Side-chain replacements in a nanobody modelled against a DUF503 domain-containing protein

The nanobody covers a surface of the DUF503 domain-containing protein where a helix lies beside an exposed β-strand. The strand offers backbone groups for hydrogen bonding, and both elements mix charged side chains with aliphatic ones. All structures here are computed, and every verdict on binding is a prediction drawn from a modelled interface, not a measurement.

Target sequence: MIIYAEIECLLYESNSLKEKRSLIKKVLSKIKNDFNVSVAELDYHDLWQRTKLGIVTISNEKARAEKVIQSVLKMIDTFPELERTITEIERV

Starting nanobody: QVQLVESGGGLVQAGGSLRLSCAASGAFLSLYAMTWFRQAPGKEREFVAAVEILRSPTTYLPSVKGRFTISRDNAKNTVYLQMSSLKPEDTAVYYCGGGFDSSYYLEEGINYWGQGTQVTVSS

Predicted complex (target, then binder):
């Protein structure tokens, strides 16, 4: 089972690209460290108030792959600087 | 307890539009999210779109993003699915669902289901 998600967020308190990139680096590192996923920023690299993150996970069990994606979304919601807006989720 | 009633289904030509409604009765604000799934004949129920009730982030199946828009009207305890640029492969029974946590894009994460409304897209 492979699940792919694209997650768009707003960043409300970033005042520069440097602040945004510092926050996104922290978020990506936490996702990589805490979950069995591959993750990257996919778009809006030059915009300080938006990001799009891509994540993919694979498991031999459907329920486990789905729980990993659920857990990543919950973790993103713990960052007060981020607000999820639009997500795409596909079971490949 | 929450009861969900879908409406707005029908027959439409390819390229056309429909707006589905899901009216919730009971403890609507106790839900974390409301969601739409669809089921074509002989297939499993498939996630389409969801909106979280408090903060309003939305989640979509990639094949409908840009064509479908989910929205909500808290005053009417109603969630809408605006469907545009409809294709024959969108033909299905569309089900409204309500869930209590972020697993709302999974069929097993849904605690309440509506009865479904048929959408048929002819070529």
């Amino acid at each position: 089972m492979i699940i792919y998600a694209e997650i768009e967020c707003l960043l409300y308190e970033s005042n520069s690209l440097k602040e945004k990139r510092s926050l996104i680096k922290k978020v990506l590192s936490k996702i990589k460290n805490d979950f069995n996923v591959s993750v990257a920023e996919l778009d809006y690299h030059d915009l300080w108030q938006r990001t799009k993150l891509g994540i993919v996970t694979i498991s031999n069990e459907k329920a486990r792959a789905e729980k990993v994606i659920q857990s990543v979304l919950k973790m993103i919601d713990t960052f007060p600087e981020l607000e999820r807006t639009i997500t795409e989720i596909e079971r490949v | 307890q929450v009861q969900l009633v879908e409406s707005g289904g029908g027959l439409v030509q390819a390229g056309g539009s429909l707006r589905l409604s899901c009216a919730a009765s009971g403890a609507f604000l106790s839900l974390y999210a409301m969601t739409w799934f669809r089921q074509a004949p002989g297939k499993e129920r498939e996630f389409v779109a969801a909106v979280e009730i408090l903060r309003s982030p939305t989640t979509y199946l990639p094949s409908v993003k840009g064509r479908f828009t989910i929205s909500r009207d808290n005053a009417k305890n109603t969630v809408y699915l605006q469907m545009s640029s409809l294709k024959p492969e969108d033909t299905a029974v569309y089900y409204c669902g309500g869930g209590f946590d972020s697993s709302y894009y999974l069929e097993e994460g849904i605690n309440y289901w509506g009865q479904g409304t048929q959408v048929t897209v002819s070529s």

Numbering is sequential along each chain and follows no antibody scheme. In the starting model, binder residues Thr58 and Tyr60 pair with the backbone of the target strand at Thr85, Thr87 and Ile89, while CDR3 lies against the helix. Each mutant is made from, and compared with, the best design so far, called the template.

The first mutant is Y105S/L106F/E107L, in CDR3. Tyr105 hydrogen-bonds to the target backbone at Glu66 and Gln70 and rests against Ile69 and Ile89. Leu106 contacts target Glu66, and Glu107 has no steady partner. The predicted effect is a looser hold on the target. No reliable bound arrangement emerges. Losing the well-connected ring is a plausible cause, although the three replacements cannot be separated.

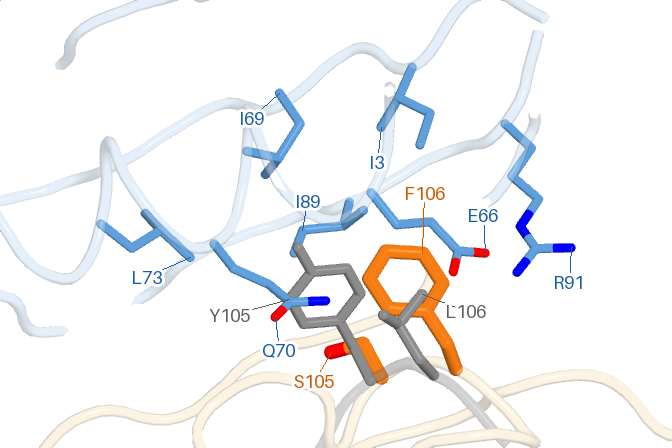
Y105S and L106F near target Glu66, Ile69, Gln70 and Ile89, with old side chains gray, new ones orange and target residues blue. The close-ups each come from a single predicted structure, whose polar contacts are dashed; the text follows the consensus of the predictions, so the two can differ.

Y32N/L106I alters a CDR1 tyrosine that grazes target Asp77 and Arg84, and the leucine against target Glu66. If these replacements are made, binding is predicted to be poorer. The mutant cannot be placed with confidence, leaving open whether the smaller residue at 32 or the β-branching at 106 is responsible.

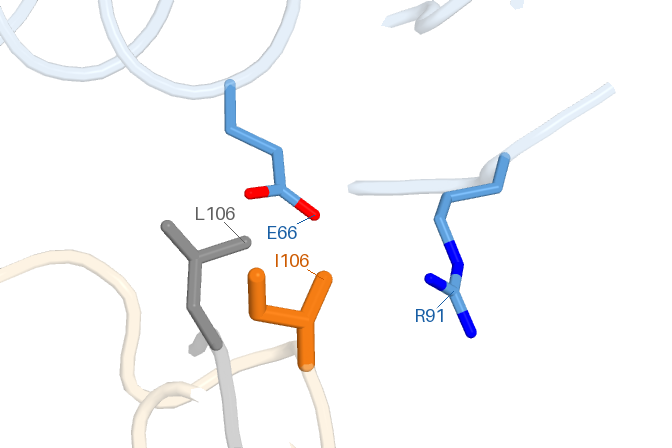
L106I beside target Glu66 and Arg91.

In P57Y/S103Y, tyrosines replace Pro57, which lies against target Arg84 and Thr85, and Ser103, which meets target Gln70. Introduced into this binder, the pair is a predicted setback. Its docking is uncertain, perhaps because one or both rings crowd sites that held small residues.

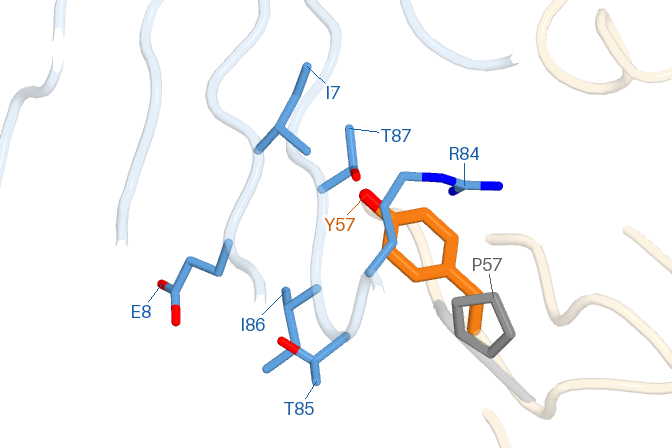
P57Y, laid onto the template's pose, near target Arg84, Thr85 and Ile86.

Y105F/E108S removes the hydroxyl from Tyr105, with its bonds to the target helix backbone, and the charge from Glu108, which sits close to target Glu66. Predicted binding moves sharply upward, and this mutant becomes the template. Phe105 lies against target Ile69, Gln70 and Ile89, while Ser108 has no steady contact. Binder Ser56 and Ser102 gain hydrogen bonds to target Glu83 and Gln70, respectively. Binder Arg55 approaches the like-charged target Arg84, and Pro57 leaves target Thr85. A nonpolar ring may suit the isoleucines better, and serine should relieve repulsion from Glu66, but neither replacement is tested alone.

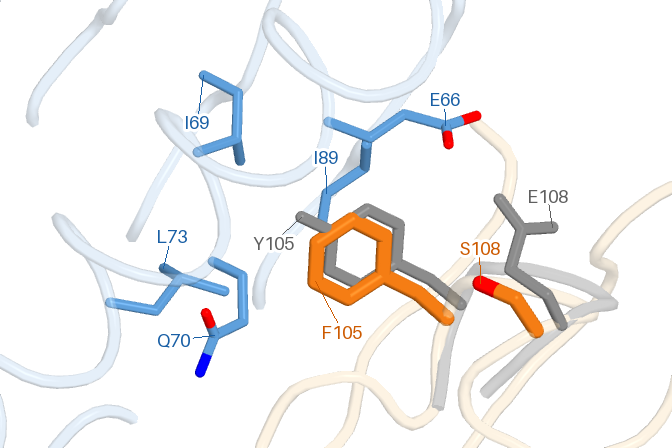
Y105F and E108S with target Glu66, Ile69, Gln70, Leu73 and Ile89.

S56K/L106K places lysines at Ser56, now bonded to target Glu83, and Leu106, against target Glu66. This variant's engagement with the target is expected to fade greatly. No dependable complex is obtained, so positive charge beside these two glutamates does not appear to compensate for the residues removed.

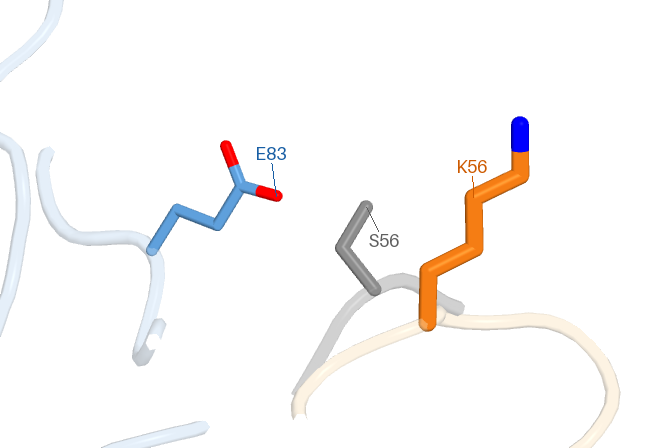
S56K, laid onto the template's pose, beside target Glu83.

R55K/S103R/Y104H changes Arg55, which forms a salt bridge with target Asp77, along with Ser103 and Tyr104, which brush target Gln70 and Arg84, respectively. The replacements render the binder much less potent in the prediction, and its position becomes uncertain. Lysine keeps the charge but may not reproduce arginine's geometry, and the CDR3 replacements could equally be at fault.

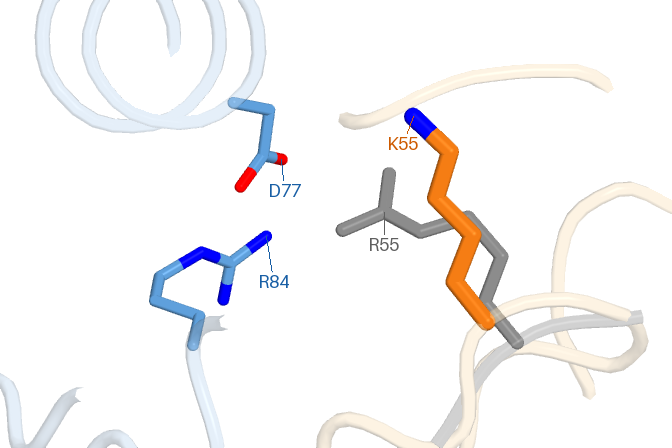
R55K with target Asp77 and Arg84.

P57D replaces only the proline against target Arg84. The modelled hold is much looser, with no trustworthy pose. Although aspartate might pair with that arginine, it would also bring negative charge near target Glu83 and be costly to shield from water. Either effect could explain the result.

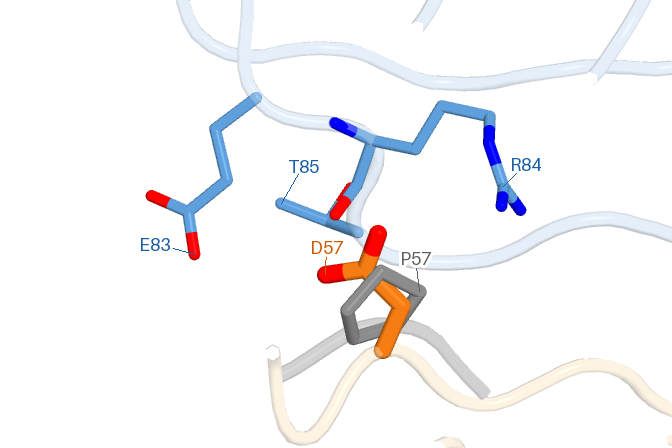
P57D, laid onto the template's pose, with target Glu83, Arg84 and Thr85.

E52P/R55S/T58I alters three CDR2 residues. Glu52 forms a salt bridge with target Arg84 while lying near Asp77, Arg55 pairs with that aspartate, and Thr58 hydrogen-bonds to the target strand at Thr85 and Thr87. With these replacements, binding is predicted to be far poorer. The binder finds no convincing placement, plausibly because two salt bridges are removed together and proline constrains the loop.

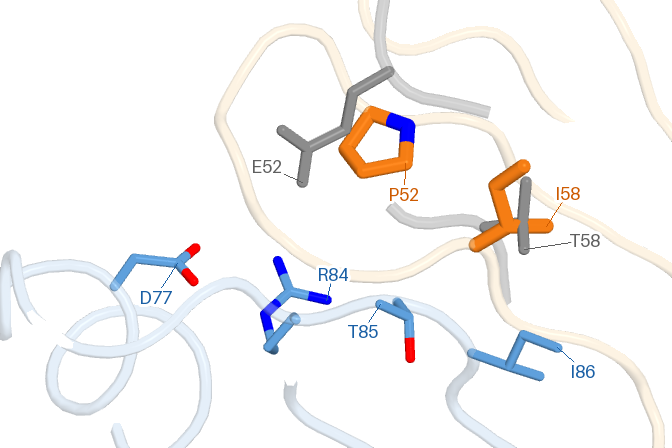
T58I and E52P, laid onto the template's pose, near target Asp77, Arg84 and Thr85.

F105L exchanges the ring that contacts target Ile69, Gln70 and Ile89 for a branched aliphatic chain. It is a large predicted setback. Leu105 keeps Gln70 and Ile89 and gains a backbone hydrogen bond to target Arg91, but loses Ile69. Three other contacts also go: binder Thr58's additional bond to the target Thr85 backbone, Tyr60's packing on target Ile86, and Ser102's bond to target Gln70. Hydrophobicity alone seems insufficient here, and the size and flatness of the ring probably matter.

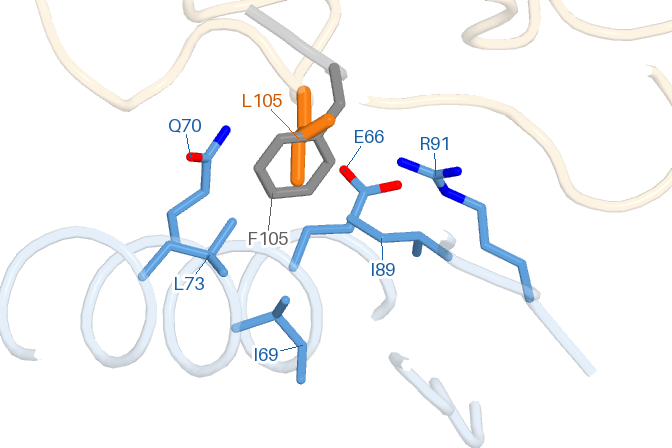
F105L among target Ile69, Gln70, Leu73, Ile89 and Arg91.

Y32L/F105H changes the same phenylalanine together with Tyr32, which lightly touches target Asp77. Predicted binding moves steeply downward, and the complex is poorly defined. Histidine is aromatic but smaller and more polar, which may suit the target isoleucines badly, though Y32L could also contribute.

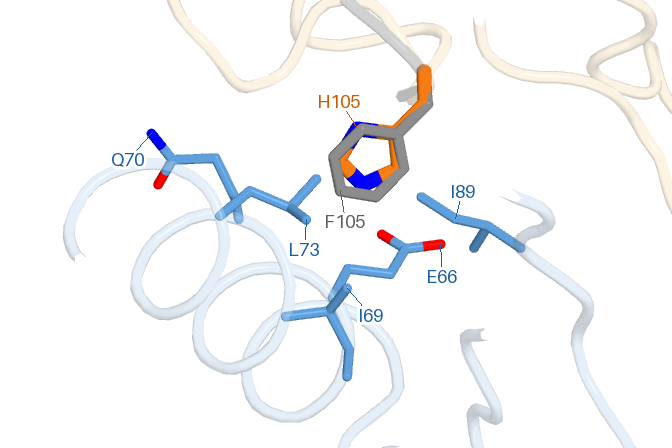
F105H, laid onto the template's pose, with target Ile69, Gln70, Leu73 and Ile89.

P57D/T59Q/F105L combines replacements of Pro57, against target Arg84, Thr59, against target Thr87 and Ile89, and Phe105, between the helix and strand. Engagement is expected to fade greatly, and no secure pose is found. P57D and F105L each fare badly alone, so little can be inferred about glutamine at 59.

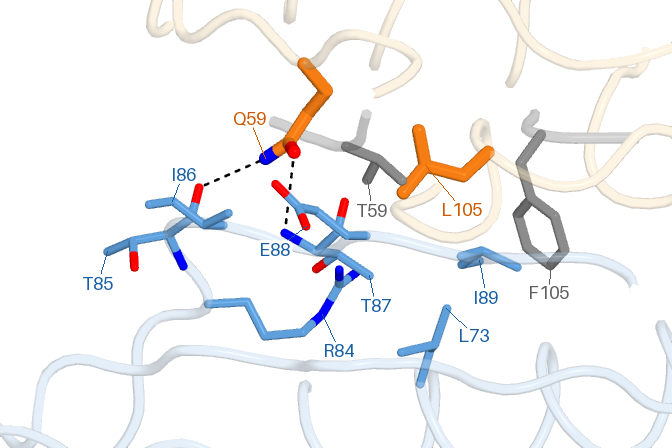
F105L and T59Q near target Leu73, Thr87 and Ile89.

T59L/L106N replaces the threonine lying on target Thr87 and Ile89 and the leucine on target Glu66. The pair renders the binder far less potent, as modelled, and leaves its orientation unresolved. Leucine may support strand pairing less well than β-branched threonine, or asparagine may give up useful nonpolar contact.

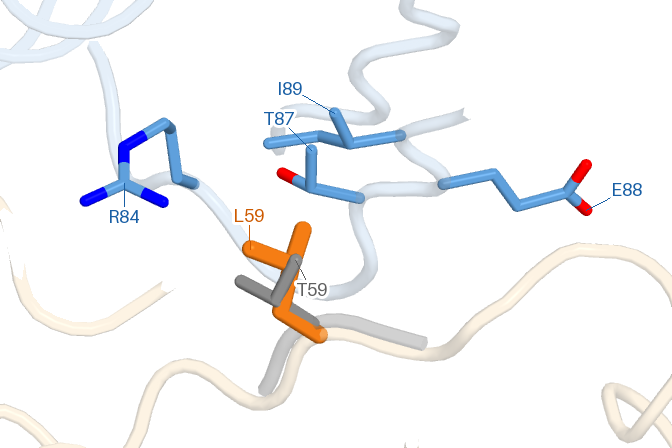
T59L, laid onto the template's pose, near target Thr87, Glu88 and Ile89.

S30A removes a hydroxyl from a CDR1 residue with no steady target contact. The computed hold is much looser. Ala30 likewise makes no steady contact. Elsewhere, binder Glu44 gains a salt bridge to target Arg91, and Ser56 loses its bond to target Glu83. These shifts do not readily explain so large an effect.

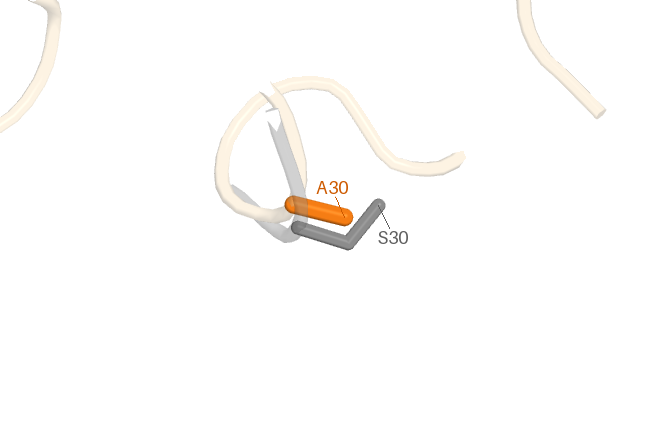
S30A, with no target residue close enough to be drawn.

S56K/P57E/L106N changes the binder residues that meet target Glu83, Arg84 and Glu66, respectively. If all three replacements are made, binding is predicted to be far poorer. The model settles on no clear complex. The result resembles that of aspartate at 57, but the other two replacements have also appeared in poorly performing mutants.

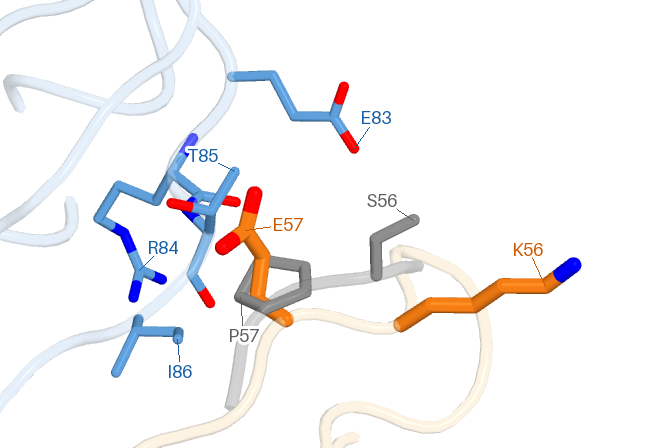
P57E and S56K, laid onto the template's pose, with target Glu83, Arg84 and Thr85.

P57A puts a methyl side chain in place of the proline ring against target Arg84. It is a predicted improvement and is carried forward into the template. Ala57 only skims target Arg84 and Thr85. Binder Ser56 loses its bond to target Glu83 and Thr58 its additional bond to the target Thr85 backbone, so added contacts do not account for the gain. A small, uncharged residue without proline's constraint may let CDR2 settle more easily beside the strand.

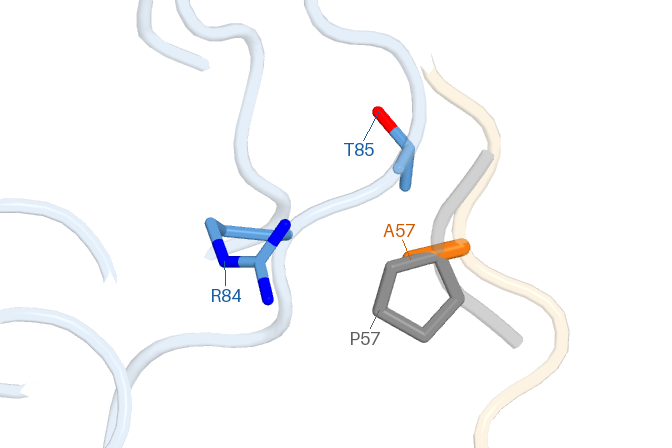
P57A beside target Arg84 and Thr85.

Y32I replaces Tyr32, which in this template hydrogen-bonds to target Asp77. Predicted binding moves sharply downward. Ile32 makes no steady contact, suggesting that the reach and hydroxyl of tyrosine are useful. The earlier asparagine and leucine mutants are consistent with this, although both carry other replacements.

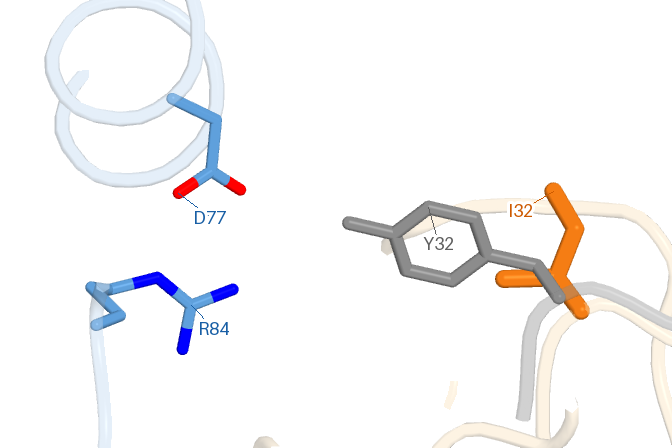
Y32I near target Asp77 and Arg84.

F100P/S103E/Y104L alters CDR3 at Phe100, which has no steady partner, Ser103, against target Gln70, and Tyr104, hydrogen-bonded to target Arg84. Engagement is expected to intensify, and this mutant becomes the template. Pro100 and Glu103 make no steady contacts, while Leu104 now rests on target Gln70. Binder Leu106 gains contact with target Ile89, Ser108 meets target Ala63, and Glu107 takes over the salt bridge to target Lys62 from framework Glu44. Ser102 loses its bond to target Gln70, and Phe105 leaves target Ile69. The loop appears to reseat along the helix, an effect that cannot be assigned to any one replacement.

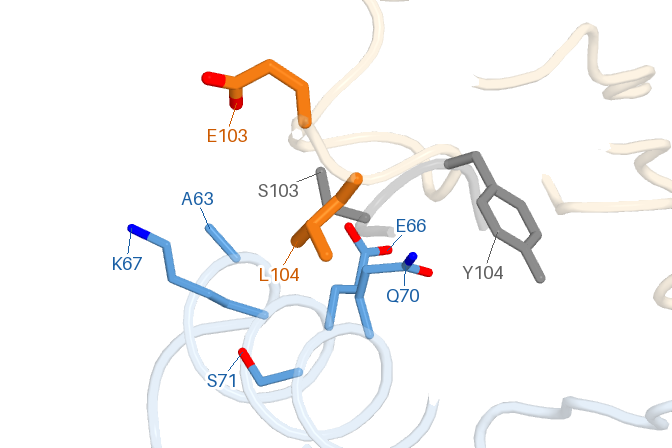
Y104L and S103E, with the old binder laid onto the new pose, near target Glu66, Lys67 and Gln70.

L104S/F105S replaces Leu104, against target Gln70, and Phe105, now against target Gln70 and Leu73. The pair renders the binder much less potent in the prediction. Ser104 has no steady contact and Ser105 only grazes Gln70, which binder Glu103 now meets. The serines probably offer too little nonpolar surface to cover the helix.

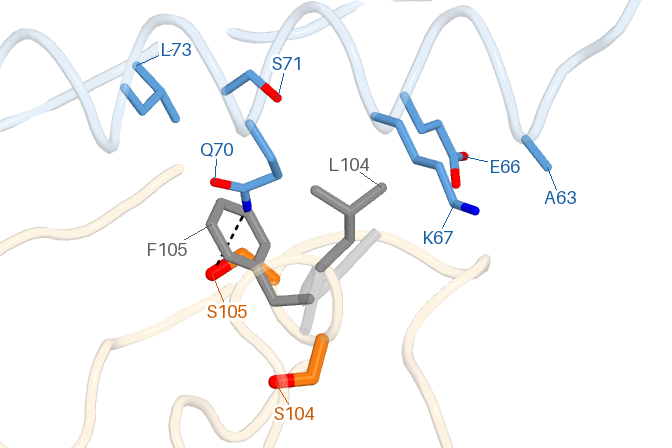
F105S and L104S near target Lys67, Gln70 and Leu73.

The best design overall carries P57A/F100P/S103E/Y104L/Y105F/E108S. Its modelled interface is confident, and it is predicted to bind far better than the starting nanobody.

Final nanobody: QVQLVESGGGLVQAGGSLRLSCAASGAFLSLYAMTWFRQAPGKEREFVAAVEILRSATTYLPSVKGRFTISRDNAKNTVYLQMSSLKPEDTAVYYCGGGPDSELFLESGINYWGQGTQVTVSS

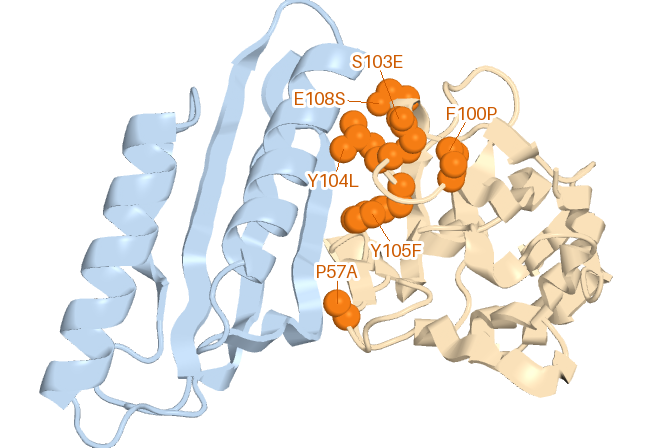
The final complex, with the target pale blue, the binder pale orange and side chains that differ from the start as orange spheres.

The predictions favor a binder that pairs with the target strand and covers the adjacent helix with nonpolar side chains. Binder Thr58 and Tyr60 supply the backbone bonds to target Thr85, Thr87 and Ile89, with Thr59 lying across the strand and a small, neutral alanine preferred at 57. On the helix side, phenylalanine is the favored residue at 105, against target Gln70 and Leu73. It is flanked by Leu104, on target Gln70, and Leu106, on target Glu66 and Ile89.

Complementary charges surround these contacts, although none is tested singly. Binder Glu52 pairs with target Arg84, Arg55 with target Asp77, Lys65 with target Glu8 and Glu88, Glu107 with target Lys62, and Glu44 with target Arg91. A neutral serine at binder position 108 hydrogen-bonds to target Glu66, where the starting glutamate met a like charge.

The predictions most clearly disfavor aspartate at binder position 57, leucine at 105, isoleucine in place of Tyr32 and, for reasons the contacts leave unexplained, alanine in place of Ser30. On the weaker evidence of combined replacements, they also argue against tyrosine or glutamate at 57, small or polar residues at 105, and replacing Leu106.